# Fitting a minibinder to a metal-responsive regulator

A phenylalanine sits on one helix of our target, the heavy metal-responsive transcriptional regulator from Actinomycetota, with several arginines close by. It presents a binder with an oily ring and positive charges side by side. Every structure here is a computer prediction, and every effect on binding is judged from the modelled interface rather than measured.

Target sequence: MLIGELADRVGVPSQTIRFYERRGLLPAPARTSNGYRSYDASAAARVRFIRAGQAAGLSLVQIRSILDLRDHGQEPCAHVAQLIEEQVADVRRRIAELTALQDELDRLRERSRRLEPGDCGDADICHILSVAGSPASA

Starting minibinder, 67 residues: NIIAILARLAPGSPSIFEDFIEFYEFLRDDDDDDDDDDDDDDKGIDNFIKFMKNYNPYAAERFKRLV

Predicted starting complex, target first:
């Protein structure tokens, strides 16, 4: 199949497929008699793997290290598992940060529901934000 | 500044940030006229947004609104 058909099948632009080749994630393709890049089902599977790795938060260098192990007849599973564990840990830290933000926004929202017309009589900007977290001093 | 925007939107990994920079530079410098490859409707930015979606659809949407 030509690069346009491959791009359509895997859902990425042809420029991205050429970028993957430049970065060493795809082998140089066979060429047709007219000089066009020619791909088979193995190329589509490889692009799908690259995309799955990206969706899991892996960099292209990390994905290439996995593919290089496989291309040289080695089992990459332990390496992939290590990289995925690192991503799980990172995601857990990000969830904790977002949870803390959610709690703060819930406090601010609850304060806004109790606002009275006189509560925003101060000369500053907005009473809701100035008293978030129950400030004891100025 | 594209670099500052990407630093804000990246998941905090230096390697993924570098992938975005390298792809951005590739799109800027791409002069490959292979067979049926057409960039018929963009200036590279739509392709860059699609690349970002592979990592984080929310970051890609935020980036789209900044450009």

That phenylalanine is the target's F19. At the start, E22, F23 and F26 of the binder's second helix lie against it, as does F51 of the third. Between these helices runs an aspartate-rich loop that reaches the target's R18, R31 and R37. Every swap is made in the binder, and each mutant is built from and compared with the incumbent, the best design so far.

## F23->L, D36->S and F51->Q

With F23->L, D36->S and F51->Q, the binder is predicted to grip the target less well. In the incumbent, F23 and F51 both touch target F19, and loop residue D36 touches target L2. The mutant cannot be placed reliably, so its contacts are unknown. Losing two aromatic partners of F19 is a plausible cause, though no swap is isolated.

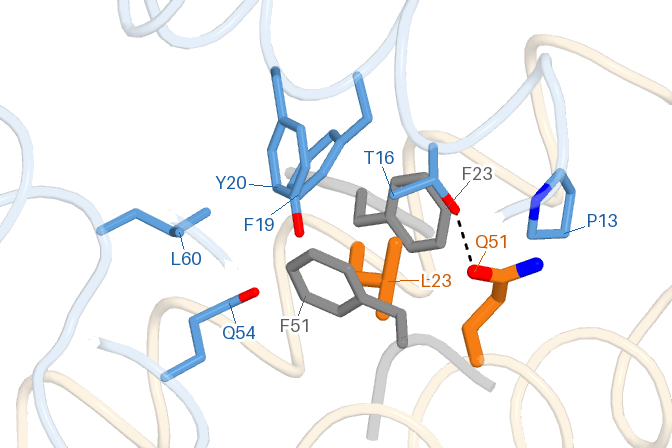
F51->Q and F23->L near target T16, F19 and L60, with old side chains gray, new ones orange and target residues blue. Here and below, any dashes link polar atoms that lie close in one sampled model; some don't hold up in repeat predictions, and the text doesn't count them.

## D35->V and D37->W

There is reason to expect that D35->V and D37->W make binding neither stronger nor weaker. Both aspartates only graze the target around I3, and neither replacement finds a lasting partner. A hydrophobic side chain offers little unless it has a surface to cover.

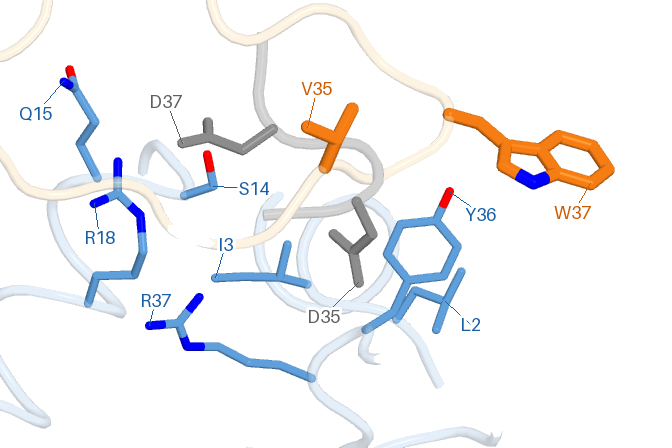
D35->V and D37->W with target I3, Y36 and R37.

## D35->S and N54->F

The predicted effect of D35->S and N54->F is engagement comparable to the incumbent's. S35 gives up only marginal loop contacts. In the third helix, N54 hydrogen-bonds to target Q54 and, through its backbone, to A55; F54 instead rests against target V12, R51 and Q54. The new packing may roughly repay the lost bonds.

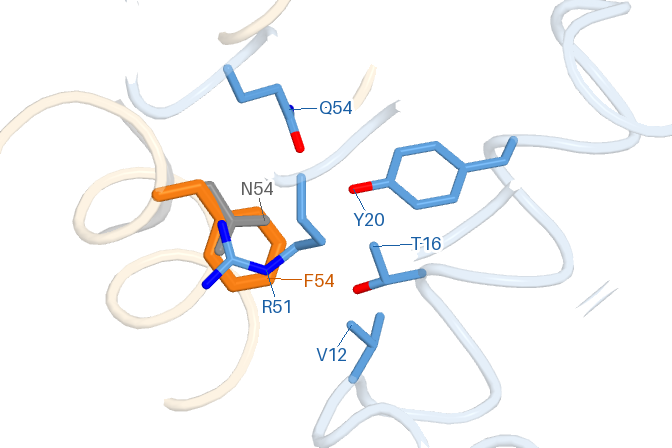
N54->F with target V12, R51 and Q54.

## I16->Y and N47->L

The mutant carrying I16->Y and N47->L is likely tighter than the incumbent, by prediction, and replaces it. In the second helix, Y16 keeps the isoleucine's contacts with target G57 and S59 but not L58. A flat ring can lie well over glycine, where no side chain shields the backbone. In the third helix, L47 stays against target P13 and trades a hydrogen bond to Q15 for packing. Binder D30 and N54 also lose hydrogen bonds, so better surface fit may outweigh polar bonding here. The two swaps share the credit.

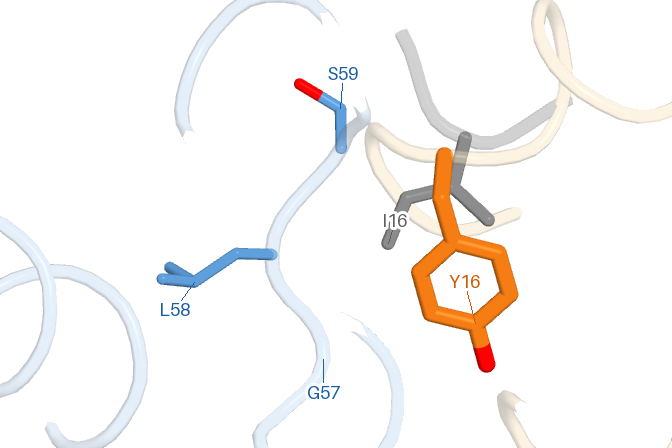
I16->Y beside target G57, L58 and S59.

## S13->R, Y16->L and L27->V

Bearing S13->R, Y16->L and L27->V, the binder has about the same predicted affinity. Loop residue S13 only skims target R94, whereas the longer arginine hydrogen-bonds to target Q87 and the G57 backbone. Meanwhile L16 hardly reaches target S59, and V27 loses target Q15. Gains and losses may be cancelling.

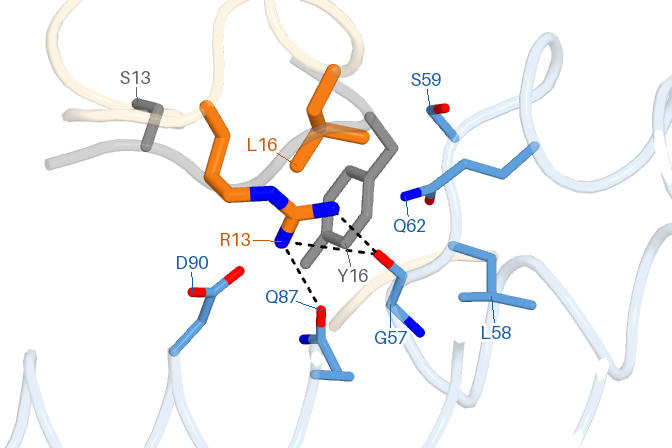
S13->R and Y16->L near target G57, S59 and Q87, with the old binder overlaid on the new pose.

## P14->V and D37->F

With P14->V and D37->F, the modelled grip is about the same. V14 touches target R94, as the proline does. In this incumbent D37 contacts target L2 and G4 and hydrogen-bonds to the E5 backbone, while F37 holds nothing steadily. Those loop contacts appear dispensable.

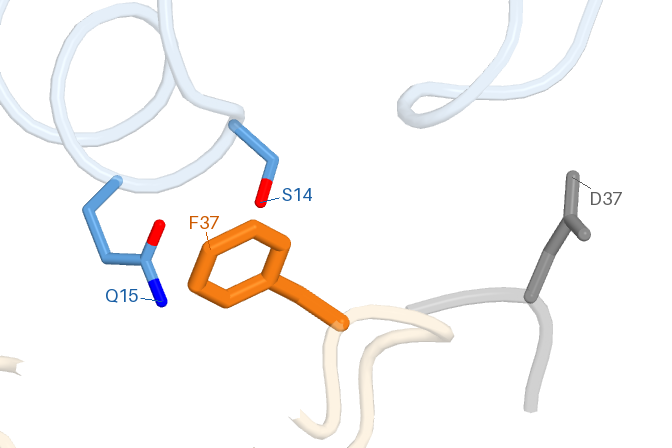
D37->F with target S14 and Q15, the old binder overlaid on the new pose.

## S15->I and L47->G

We can expect S15->I and L47->G to make binding much weaker. Position 15, just before the second helix, makes only glancing contacts with either side chain, though neighboring Y16 loses target S59. G47 gives up target P13 and Q15 altogether. Glycine removes packing surface and tends to destabilize helices, making it a reasonable but unproven suspect.

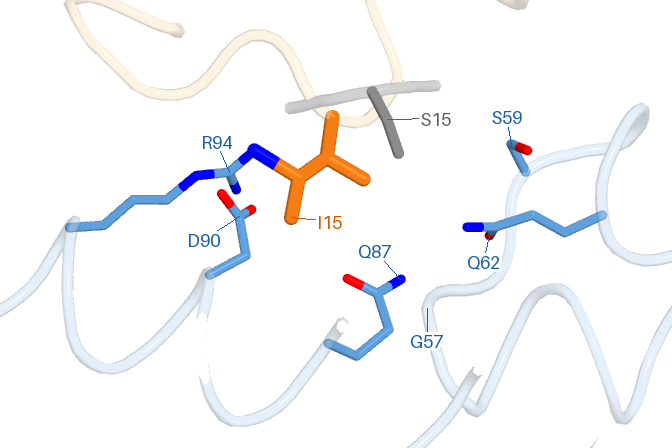
S15->I among target G57, S59, Q87 and R94.

## D19->E and F23->W

Predicted engagement falls sharply with D19->E and F23->W. In the second helix, D19 nestles against target S59 and L60 and hydrogen-bonds to the L60 backbone, while F23 meets target F19. The mutant yields no trustworthy pose. Both swaps keep their chemical class but add size, which suggests that at least one of these sites has little spare room.

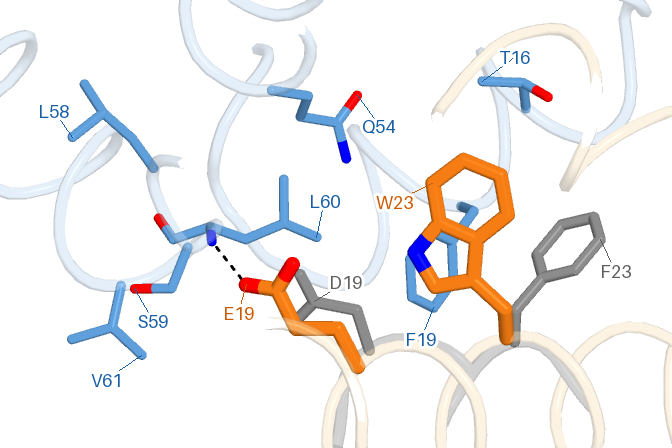
D19->E and F23->W with target F19, S59 and L60.

## A10->L and D38->P

With A10->L and D38->P, the computed complex is likely tighter, and this mutant becomes the incumbent. Neither new loop residue touches the target steadily. Indeed, D38's hydrogen bond to target S14 disappears, as does D37's contact with target L2. The contacts do not explain the gain, although proline might help by restraining a flexible loop.

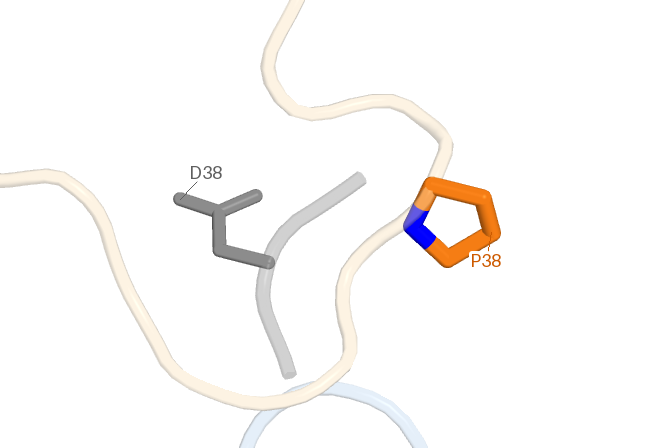
D38->P, with the old binder overlaid on the new pose and no target residue near enough to draw.

## S13->R, E22->G and D32->G

Bearing S13->R, E22->G and D32->G, the binder is predicted to bind more strongly, and all three swaps carry forward. R13 brushes target R93 rather than R94. G22, in the second helix, gives up packing with target F19 and a salt bridge to R23, and G32 loses a faint contact with target R18. Again the contacts offer no explanation. The swaps do make a very acidic binder less negative, which might ease internal repulsion.

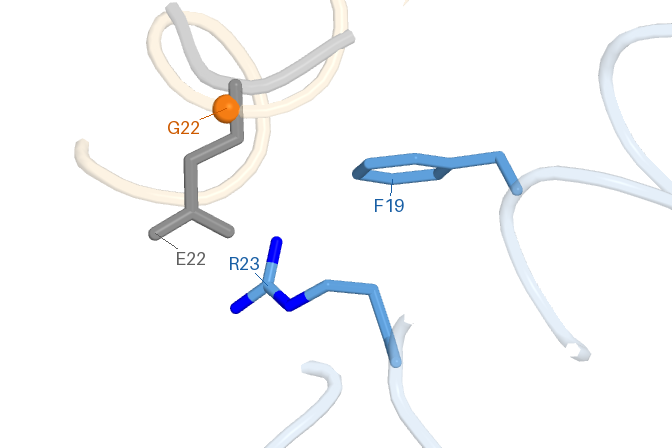
E22->G beside target F19 and R23.

## F26->L, D34->N and D37->Y

With F26->L, D34->N and D37->Y, the predicted grip is far worse. F26 spans target R18, F19 and R22, its ring suited to both an aromatic neighbor and flat arginine groups; leucine misses R18. Neutral N34 loses the aspartate's salt bridge and backbone hydrogen bond to target R37, and Y37 leaves target G4. Since earlier mutants tolerate aromatics at binder position 37, suspicion falls more on 26 and 34.

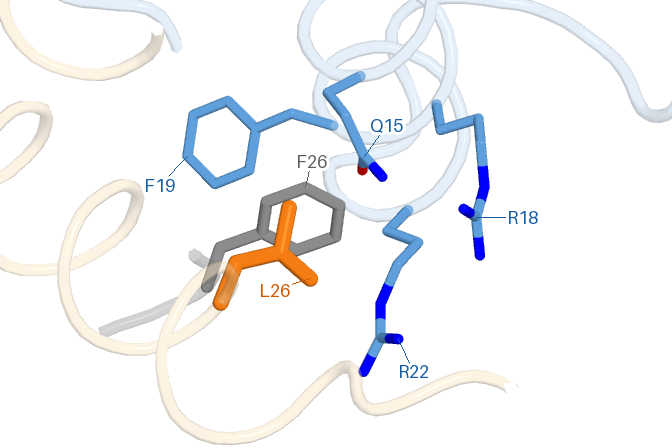
F26->L against target R18, F19 and R22.

## Y16->L and L27->V

There is reason to expect much weaker binding from Y16->L and L27->V. L16 keeps target S59 but loses G57, and the shorter V27 no longer reaches target Q15. Binder S15 also loses its hydrogen bond to the G57 backbone, and binder P11 leaves target L98. The same pair is neutral in the earlier mutant that also introduces R13. Here R13 is already in the incumbent, so there may be no fresh gain to mask the cost.

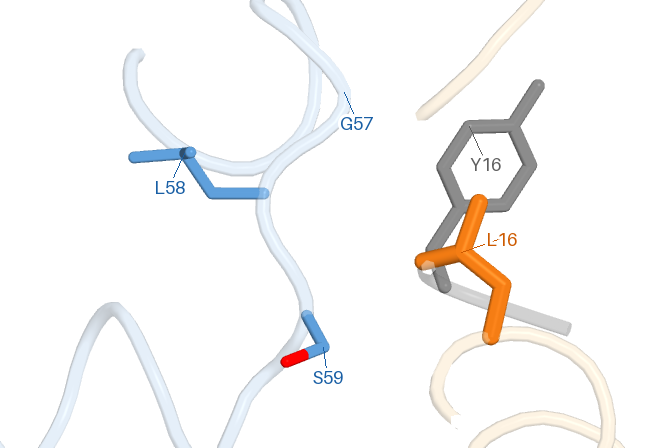
Y16->L beside target G57, L58 and S59.

## Y16->L and Y55->F

The modelled effect of Y16->L and Y55->F is reduced engagement. L16 again loses target G57, and the neighboring P11 and S15 contacts go too, although binder R13 now bonds to the G57 backbone. In the third helix, Y55 touches and hydrogen-bonds to target Q54; F55, lacking the hydroxyl, contacts G57 instead. Either tyrosine could account for the drop.

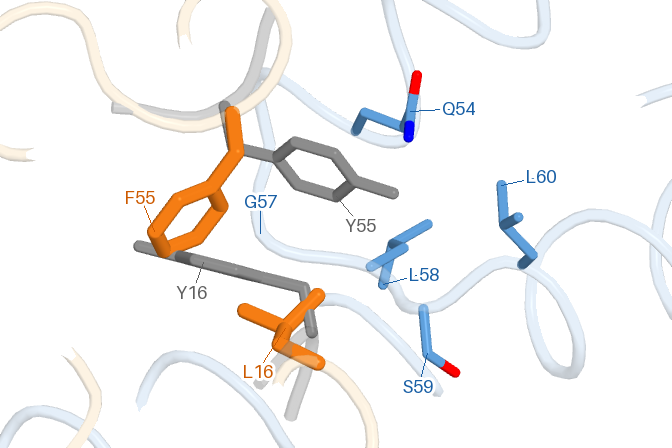
Y55->F and Y16->L with target Q54, G57 and S59.

## Y55->F and F63->L

The mutant with Y55->F and F63->L is likely looser than the incumbent in the predictions. F55 lies against target Q54 and L60 but cannot make the tyrosine's hydrogen bond, and binder N54 loses its backbone bond to target A55. Position 63, in the fourth helix, has no steady target contact either way. This points toward the hydroxyl, though L63 could disturb the binder's own fold.

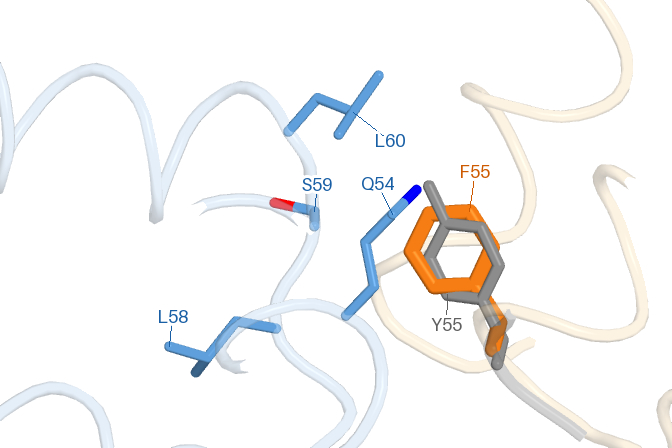
Y55->F near target Q54 and L60.

## F51->W and Y55->E

Bearing F51->W and Y55->E, the binder is predicted to bind far less strongly. F51 fits against target T16 and F19, whereas the bulkier tryptophan makes only fleeting contacts and misses F19. E55 trades target Q54 for a salt bridge with R51, and binder L47 loses target P13. Further salt bridges from the acidic loop do not rescue the mutant, suggesting that charge pairs cannot replace this helix's close fit.

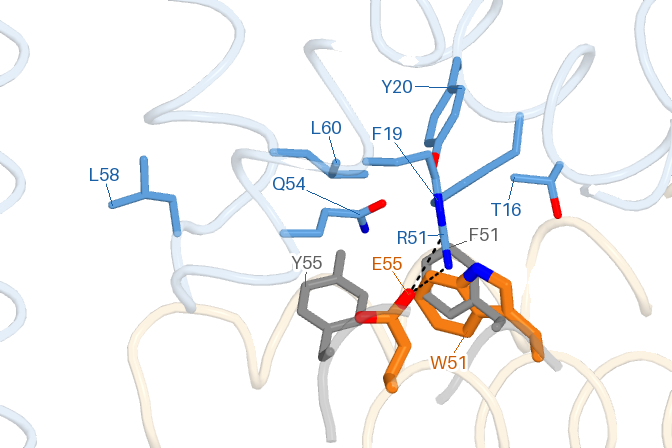
F51->W and Y55->E with target T16, F19, R51 and Q54.

## P14->H, F26->M and D37->E

With P14->H, F26->M and D37->E, the computed grip is worse. H14, like the proline, only skims target R94, and E37 loses target G4. M26 keeps target F19 and R22 and gains Q15 but, like leucine, misses R18. This repeated loss hints that the ring matters, though neither replacement is tested alone.

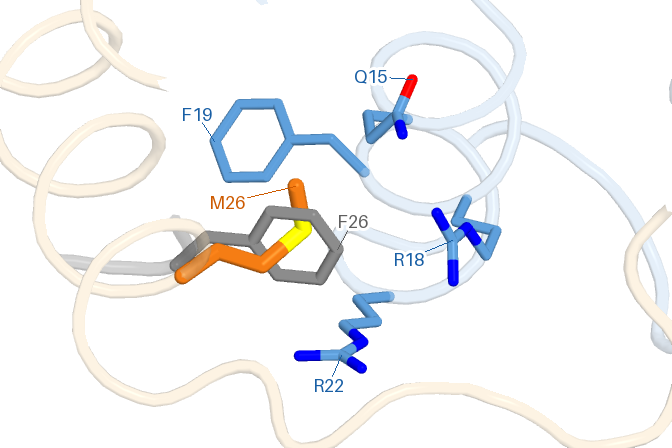
F26->M with target Q15, R18, F19 and R22.

## G12->L and L27->V

We can expect G12->L and L27->V to weaken binding. G12 makes a backbone hydrogen bond to target R93; L12 instead leans on target R94 and E97, while binder P11 loses target L98. Glycine may permit a loop shape that leucine resists. V27 again loses target Q15, so the cause remains ambiguous.

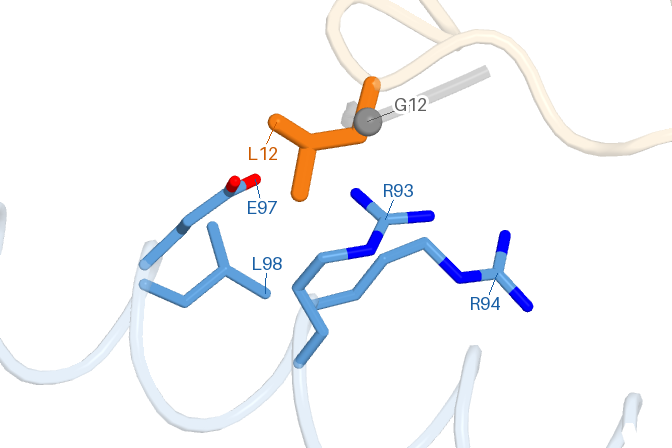
G12->L with target R93, R94, E97 and L98.

## N54->E and Y55->G

Predicted engagement is reduced with N54->E and Y55->G. E54 turns a hydrogen bond with target R51 into a salt bridge and keeps its contacts with target Q54 and A55. G55, however, has neither ring nor hydroxyl and scarcely meets Q54. Losing the tyrosine is the likelier cause, consistent with the other swaps there.

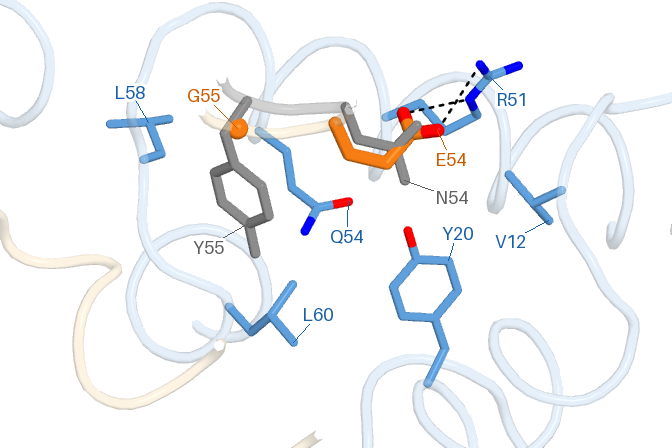
N54->E and Y55->G near target R51 and Q54.

## The final design

The best design overall carries A10->L, S13->R, I16->Y, E22->G, D32->G, D38->P and N47->L. Its interface is modelled with confidence, and its predicted binding is far better than the starting design's.

Final sequence: NIIAILARLLPGRPSYFEDFIGFYEFLRDDDGDDDDDPDDDDKGIDLFIKFMKNYNPYAAERFKRLV

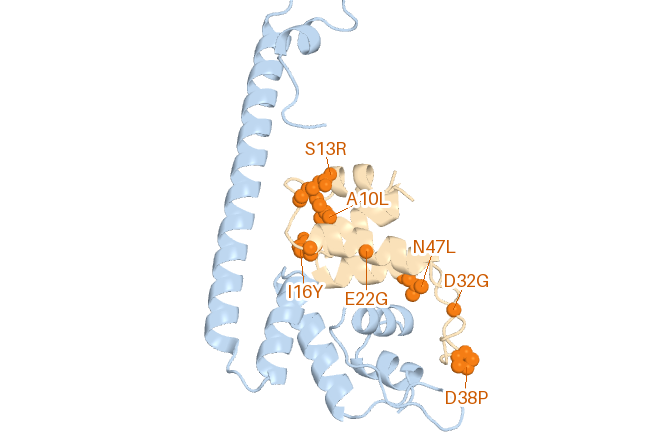
The final complex, with the target pale blue, the binder pale orange and side chains that differ from the start as orange spheres.

## What this target wants

The predictions favor phenylalanines at binder positions 23, 26 and 51 around target F19, with F26 also reaching R18 and R22. They favor tyrosine at 16 over target G57 and S59, and at 55 against target Q54. Leucines at 27 and 47 cover target Q15, with L47 also meeting P13. The preferred design keeps a short acid at 19 by the target's L60 backbone, an acid at 34 for target R37, and glycine at 12 near target R93. Because the swaps come in groups, each preference is an inference.

The predictions argue against shrinking these ring and leucine side chains, enlarging 19 and 23 together, putting tryptophan at 51, or removing the hydroxyl at 55. Hydrophobic swaps at loop positions 35 and 37 bring no predicted gain, and several acids can go. Overall, the models favor close fit around target F19 and the stretch from Q54 to L60 over additional salt bridges.